The binder covers a largely hydrophobic stretch of helix, and the loop just after it, on a DUF2383 domain-containing protein from a Gammaproteobacteria bacterium. All structures and binding effects described here come from computation, not experiment.

Target: MNKRIETEIKEVSNLIDINNDACEFYKKAEEKVEDQHLRSEFVGLRQLHSNVVTKLQSEIASRNVKPEDIQPSETVAGKANRYFGELMAAITPDTDARFISRLEEAEDRCLHSMEEVVKNQDISSELKTVLMNQYDELKKSHDHMRTLKKIRAA

Starting design, an 88-residue minibinder: MSRERRERILKLFDKLIEVYKELLKELKRKYKRSKGDGEERREIKWQIEFVKRMLEMFKEMRELLARLRDNEDDADRFVREFRRRVRQ

The two are predicted to dock like this:
Amino acid sequence: MNKRIETEIKEVSNLIDINNDACEFYKKAEEKVEDQHLRSEFVGLRQLHSNVVTKLQSEIASRNVKPEDIQPSETVAGKANRYFGELMAAITPDTDARFISRLEEAEDRCLHSMEEVVKNQDISSELKTVLMNQYDELKKSHDHMRTLKKIRAA
Amino acid sequence: MSRERRERILKLFDKLIEVYKELLKELKRKYKRSKGDGEERREIKWQIEFVKRMLEMFKEMRELLARLRDNEDDADRFVREFRRRVRQ
Repeated sequence: MNKRIETEIKEVSNLIDINNDACEFYKKAEEKVEDQHLRSEFVGLRQLHSNVVTKLQSEIASRNVKPEDIQPSETVAGKANRYFGELMAAITPDTDARFISRLEEAEDRCLHSMEEVVKNQDISSELKTVLMNQYDELKKSHDHMRTLKKIRAA
Repeated sequence: MSRERRERILKLFDKLIEVYKELLKELKRKYKRSKGDGEERREIKWQIEFVKRMLEMFKEMRELLARLRDNEDDADRFVREFRRRVRQ
């Protein structure tokens, strides 16, 4: 297996995990938020991240990957952010505002990680194009979450 | 604070302490393997110190909440202290 393909598998596997962390966080937030409109928004945003995961899995499936390289697993950092969000929501007033704030941070993590791969890693131009398209989609999700955060804070 | 809410919050503290300890180990390994780029190493070092402070806060607040089992009237004081600590 050549070095570029090894880098692609490693980096895409990491991006799969980071986006899955966002999916798991949205899933928990859907269970806990009180506002039904907000819950519906979170379902849609979770699906966006789920679609990113599915596309990334498809992109590396032909590279002779092991099942564990393609299967999502929750990262330690993502777990830390999720449990901290749950704690903040359980302790402080306005549970929904706490989830919005922490989910915006999770979105920012997704964007930053994808940008780092595109700019700094030795990967094919085809994969770079896929990642840039996903970055654009995730940017919309992040901006939407930021708007929800501002509305709640006002 | 209800008994159920208190128990849920205690469990969340325990999970957070466990996860932040694991995160600290990950960050220390990353720091040990860093290339010596001053900016990257400073960022990782800052993250390690931040995680250490959060761990200390979680442990102290968890202990405080556990002691309040005998006095439900202190629940509001706990919430105020938690918010104060998080803001710092």

The covered surface runs from target V76 to P93. The binder's first helix lies along it, while the second and third helices add contacts around target F84 and I91. Below, target residues are always marked as such. Each trial alters the baseline, the best design so far.

## Trial 1: Positions 11 and 20

What do K11E and Y20W do to the first helix? Predicted affinity is lower, so the baseline stays. Position 11 has no stable contact either way. W20 keeps touching target A80 and adds a hydrogen bond to its backbone, but F13 and F78 lose target I91, and L16 loses target L87. The bigger ring may disturb packing farther along.

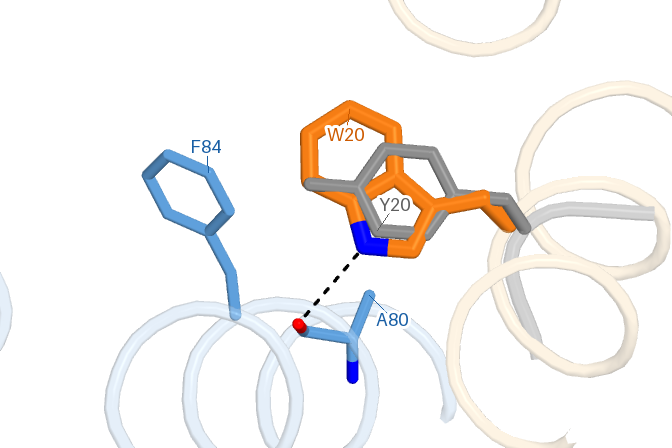
Y20W beside target A80 and F84, with the old side chain gray, the new one orange and target residues blue. Here and below, any dashes link polar atoms that lie close in one sampled model; a bond that most other predictions lack is treated as absent in the text.

## Trial 2: Positions 12 and 20

How do L12M and Y20P fare? They give far lower predicted affinity and are dropped. L12 lies against target E86 and L87, and Y20 against target A80, but the variant cannot be placed reliably. Proline, which interrupts helical hydrogen bonding, is a plausible cause.

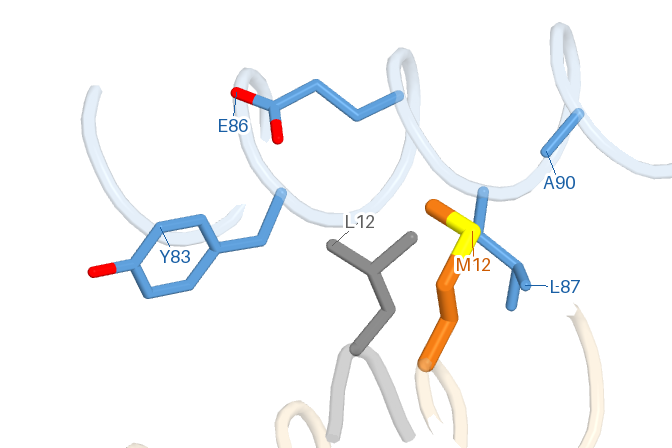
L12M near target Y83, E86, L87 and A90.

## Trial 3: Positions 58 and 86

What if F58L and V86A shrink two side chains? Predicted affinity falls, and neither is kept. In the baseline, F58 meets target F84 and L87, and V86 meets target M88. The variant's placement is uncertain, so lost hydrophobic packing is only an inference.

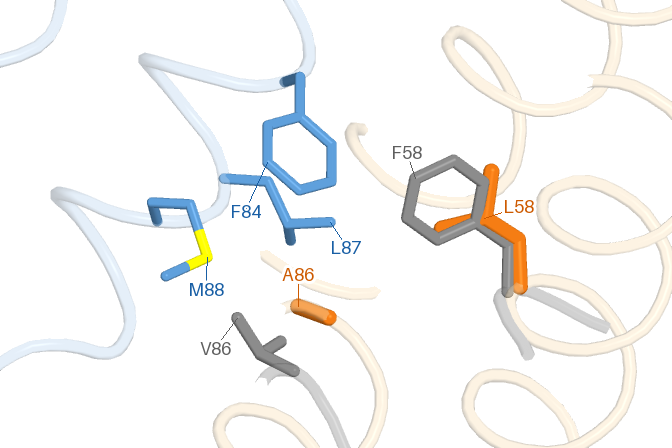
V86A and F58L with target F84, L87 and M88.

## Trial 4: Positions 9 and 13

How does the interface respond to I9N and F13H? Predicted affinity is much lower, leaving the baseline unchanged. Between them, I9 and F13 cover target L87, A90 and I91. The variant has no dependable bound structure, perhaps because polar side chains suit this greasy patch poorly.

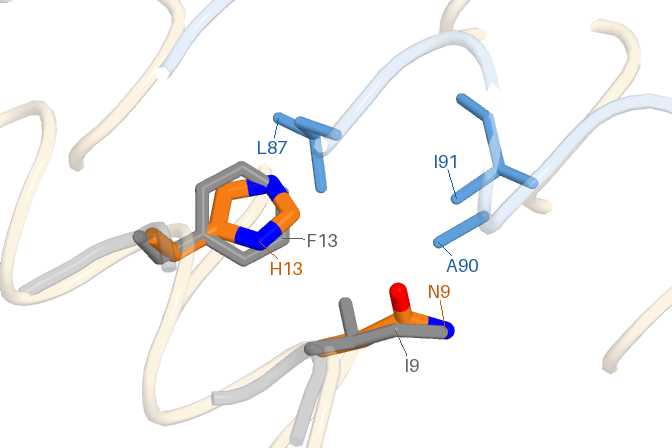
I9N and F13H with target L87, A90 and I91.

## Trial 5: Positions 69 and 79

What follows from R69P in a loop and V79I in the third helix? The pair lowers predicted affinity and is set aside. Position 69 has no lasting contact before or after. V79 rests on target I91, whereas I79 only grazes it, and F13 and F78 lose it too. The extra bulk may unsettle this cluster, or the proline may act indirectly.

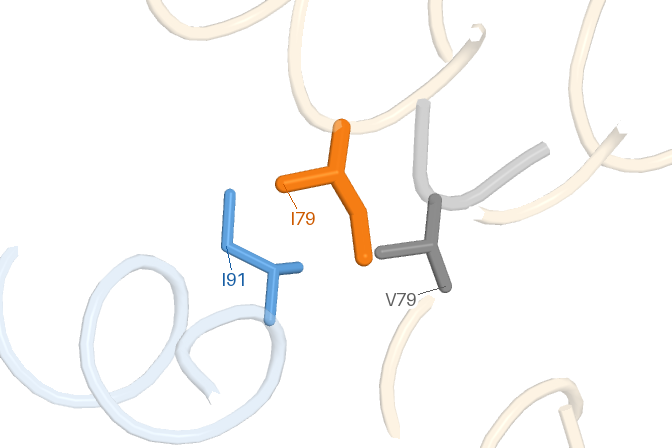
V79I beside target I91.

## Trial 6: Positions 5 and 16

Where do R5A and L16W lead? To far lower predicted affinity, so both are discarded. Alanine cannot make R5's hydrogen bonds to the backbone of target A90 and I91, and tryptophan may crowd L16's place among target Y83, F84 and L87. No trustworthy pose emerges to test either idea.

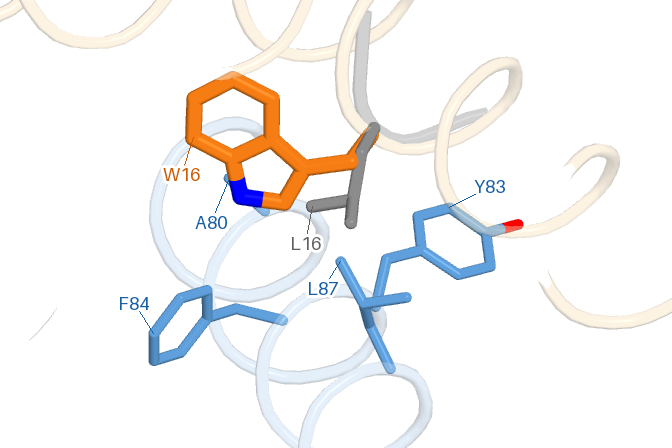
L16W near target A80, Y83, F84 and L87.

## Trial 7: Positions 16 and 18

What about L16N with E18A? Predicted affinity is higher, and this becomes the baseline. N16 retains leucine's packing against target Y83 and L87 while adding hydrogen bonds to the backbone of target Y83 and F84. Y20 gains target F84, though V86 loses target M88.

A small amide may suit this spot because it finds backbone partners. Position 18 makes no steady contact, but alanine could stabilize the helix, so the credit cannot be assigned.

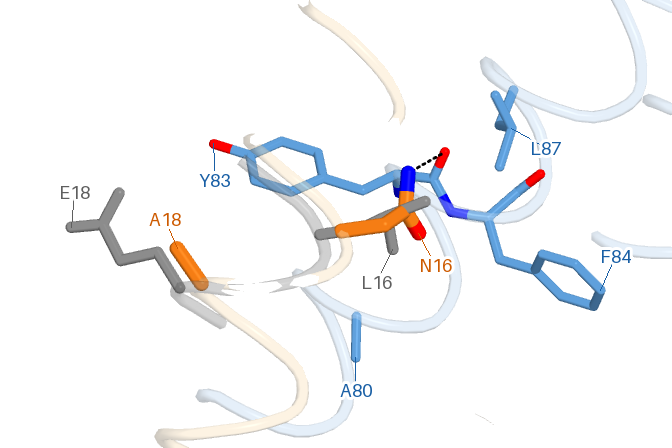
L16N and E18A, with target A80, Y83, F84 and L87.

## Trial 8: Positions 23 and 82

How do two methionines, L23M and F82M, compare? Their predicted affinity is lower, and the baseline holds. Position 23 keeps target V76 but loses target A77. Position 82 keeps target M88 and I91 but gives up target L87 and T92. Flexible chains seem to fill these sites less well, despite some contacts gained elsewhere.

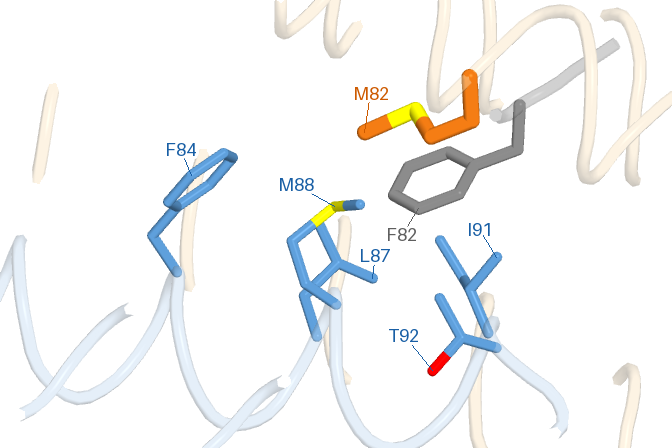
F82M among target F84, L87, M88, I91 and T92.

## Trial 9: Positions 19 and 82

What happens with V19N and F82L? Predicted affinity drops, so neither carries forward. V19 spans target K79, A80 and Y83, but N19 reaches only the last. Of F82's partners, L82 retains just target M88. The binder also shifts, possibly because both positions lose hydrophobic surface.

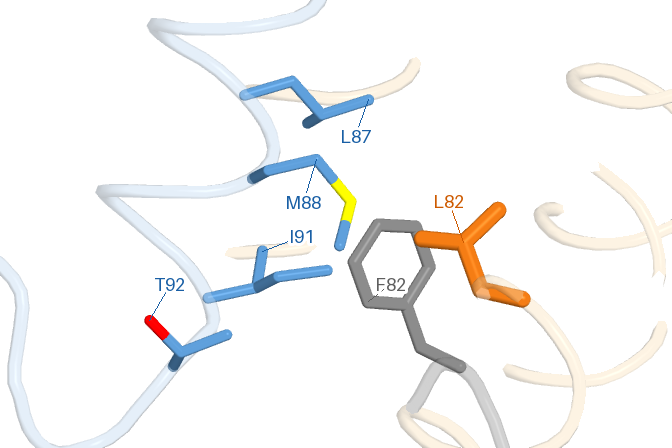
F82L with target L87, M88, I91 and T92.

## Trial 10: Positions 13 and 79

What comes of removing one ring and adding another, through F13L and V79Y? The result is lower predicted affinity, and the pair is dropped. Y79 extends beyond target I91 to target T92 and P93. However, position 13 loses target I91, N16 loses target L87, and F82 and R83 lose target T92. The tyrosine may gain ground at its neighbors' expense.

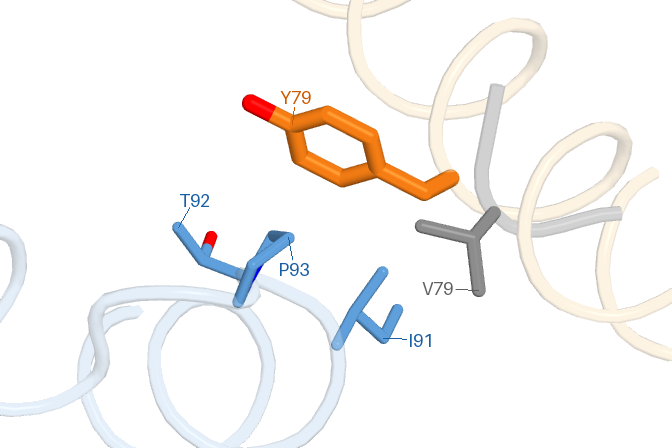
V79Y beside target I91, T92 and P93.

## Trial 11: Positions 22 and 54

Which way do E22P and M54Y move the design? Predicted affinity goes down, so the baseline remains. P22 lacks glutamate's contact with target V76, while Y54 meets target F84 as methionine does. N16, Y20 and F82 each lose a partner, which could reflect proline distorting the first helix.

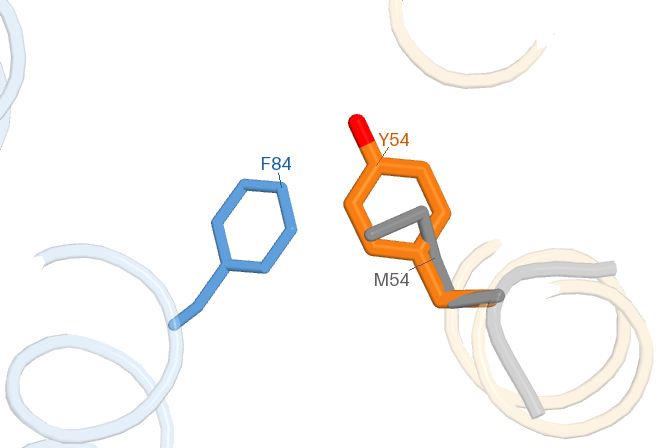
M54Y beside target F84.

## Trial 12: Positions 20 and 26

What is the effect of Y20F and E26Q? They raise predicted affinity and join the baseline. F20 touches target A80 and F84 just as tyrosine does, and Q26 settles against target V76, which E26 only brushes. Shedding a hydroxyl and a charge may suit these nonpolar partners, though neither swap is tested alone.

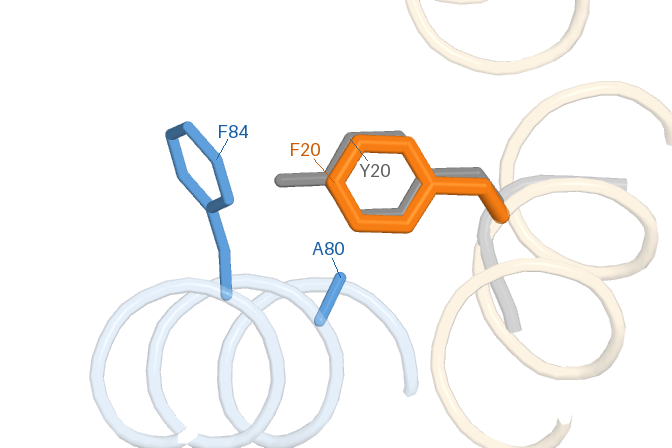
Y20F with target A80 and F84.

## Trial 13: Positions 19 and 54

How does M54Y fare when paired with V19D? Predicted affinity is far lower, and both are rejected. No reliable binding arrangement is found. Since Y54 permits one in trial 11, suspicion falls on aspartate, whose charge would be costly to bury where V19 meets target K79, A80 and Y83.

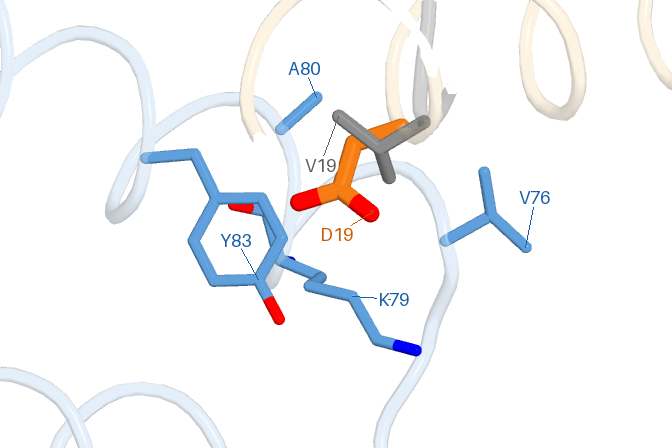
V19D overlaid on the baseline's pose, near target V76, K79, A80 and Y83.

## Trial 14: Positions 12 and 58

What if leucine and phenylalanine trade places, as L12F and F58L? Predicted affinity comes out lower, and the baseline stands. F12 adds target A90 to its partners, and K15 forms a salt bridge with target E86. Yet position 58 loses target L87, F82 loses target T92, and R5 loses its hydrogen bond to target A90. These losses apparently outweigh the gains.

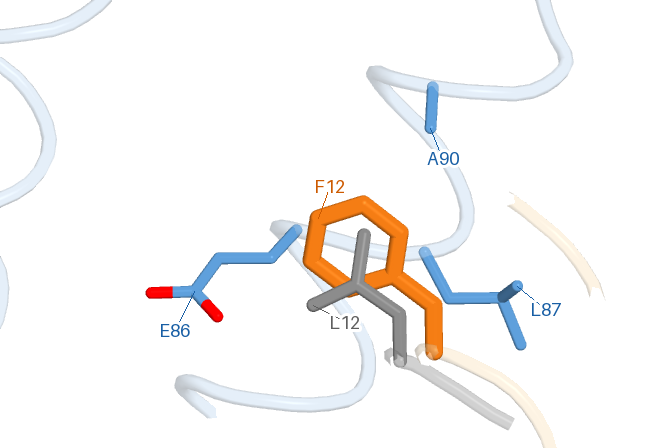
L12F near target E86, L87 and A90.

## Trial 15: Positions 74 and 83

What do D74S and R83V bring to the third helix? Higher predicted affinity, making this the new baseline. Position 74 has no stable target contact in either form, and V83 only skims target T92, which R83 lies against. The contacts do not explain the gain.

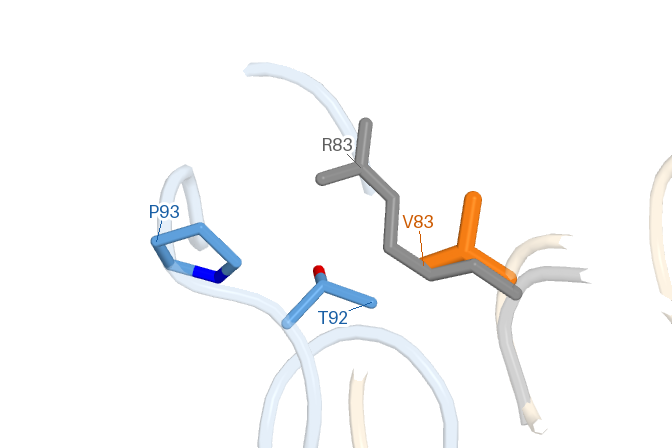
R83V beside target T92 and P93.

## Trial 16: Positions 22 and 23

How do the adjacent swaps E22P and L23Y turn out? Predicted affinity falls steeply, so neither stays. Both original residues touch target V76, and L23 also meets target A77, but the variant's position is unresolved. Proline may bend the helix, and tyrosine may be too large here.

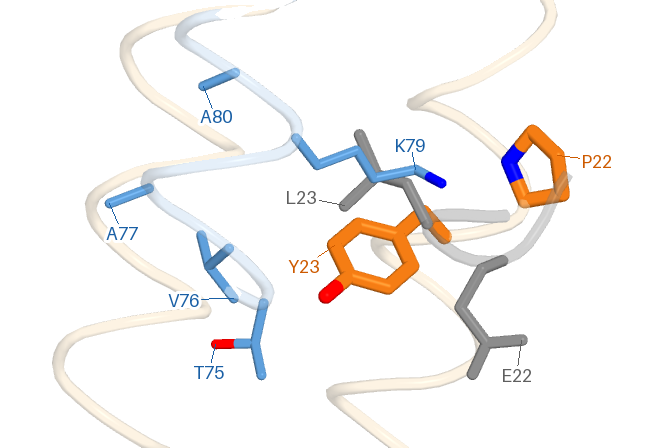
L23Y and E22P near target V76, A77, K79 and A80.

## Trial 17: Positions 13 and 20

What results from F13W with F20I? Predicted affinity is much lower, and the baseline is retained. F13 fits against target L87 and I91, and F20 against target A80 and F84. The variant yields no credible pose. Both replacements are hydrophobic, which suggests that shape matters too.

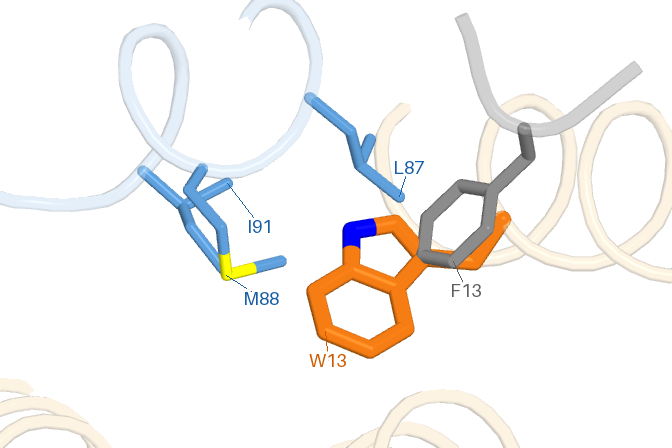
F13W with target L87, M88 and I91.

## What this target wants

The best design comes from trial 15 and carries L16N, E18A, Y20F, E26Q, D74S and R83V. Its predicted affinity is far higher than the starting design's, and its interface is modelled with confidence.

Final design: MSRERRERILKLFDKNIAVFKELLKQLKRKYKRSKGDGEERREIKWQIEFVKRMLEMFKEMRELLARLRDNEDSADRFVREFVRRVRQ

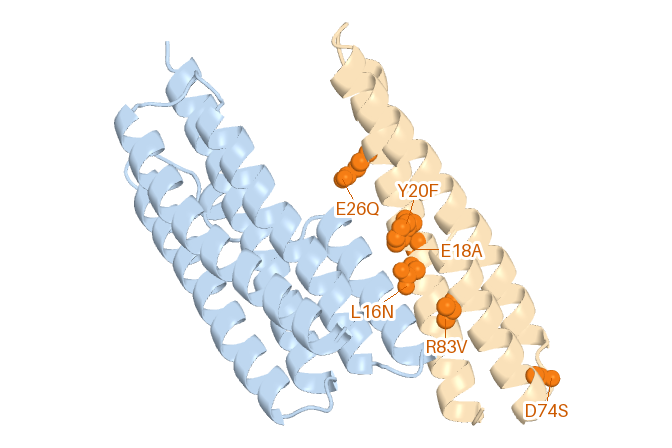
The final complex, with the target pale blue, the binder pale orange and side chains that differ from the start as orange spheres.

The predictions favor closely fitted hydrophobic side chains along the target helix. I9, L12, F13, F78, V79 and F82 cover the area around target L87 and I91. F20, M54 and F58 gather at target F84, while the aliphatic V19 and L23 cover the stretch from target V76 to Y83. The favored polar residues include R5 and N16, which hydrogen-bond to the target backbone, and a neutral Q26 beside target V76.

Because the swaps come in pairs, lessons about single positions remain inferences. With that caution, the predictions argue against proline in the first helix, polar residues at 9, 13 and 19, tryptophan at 13, 16 and 20, and smaller replacements for F58 and F82. They favor preserving the packing around target L87 and I91 over adding contacts at its expense.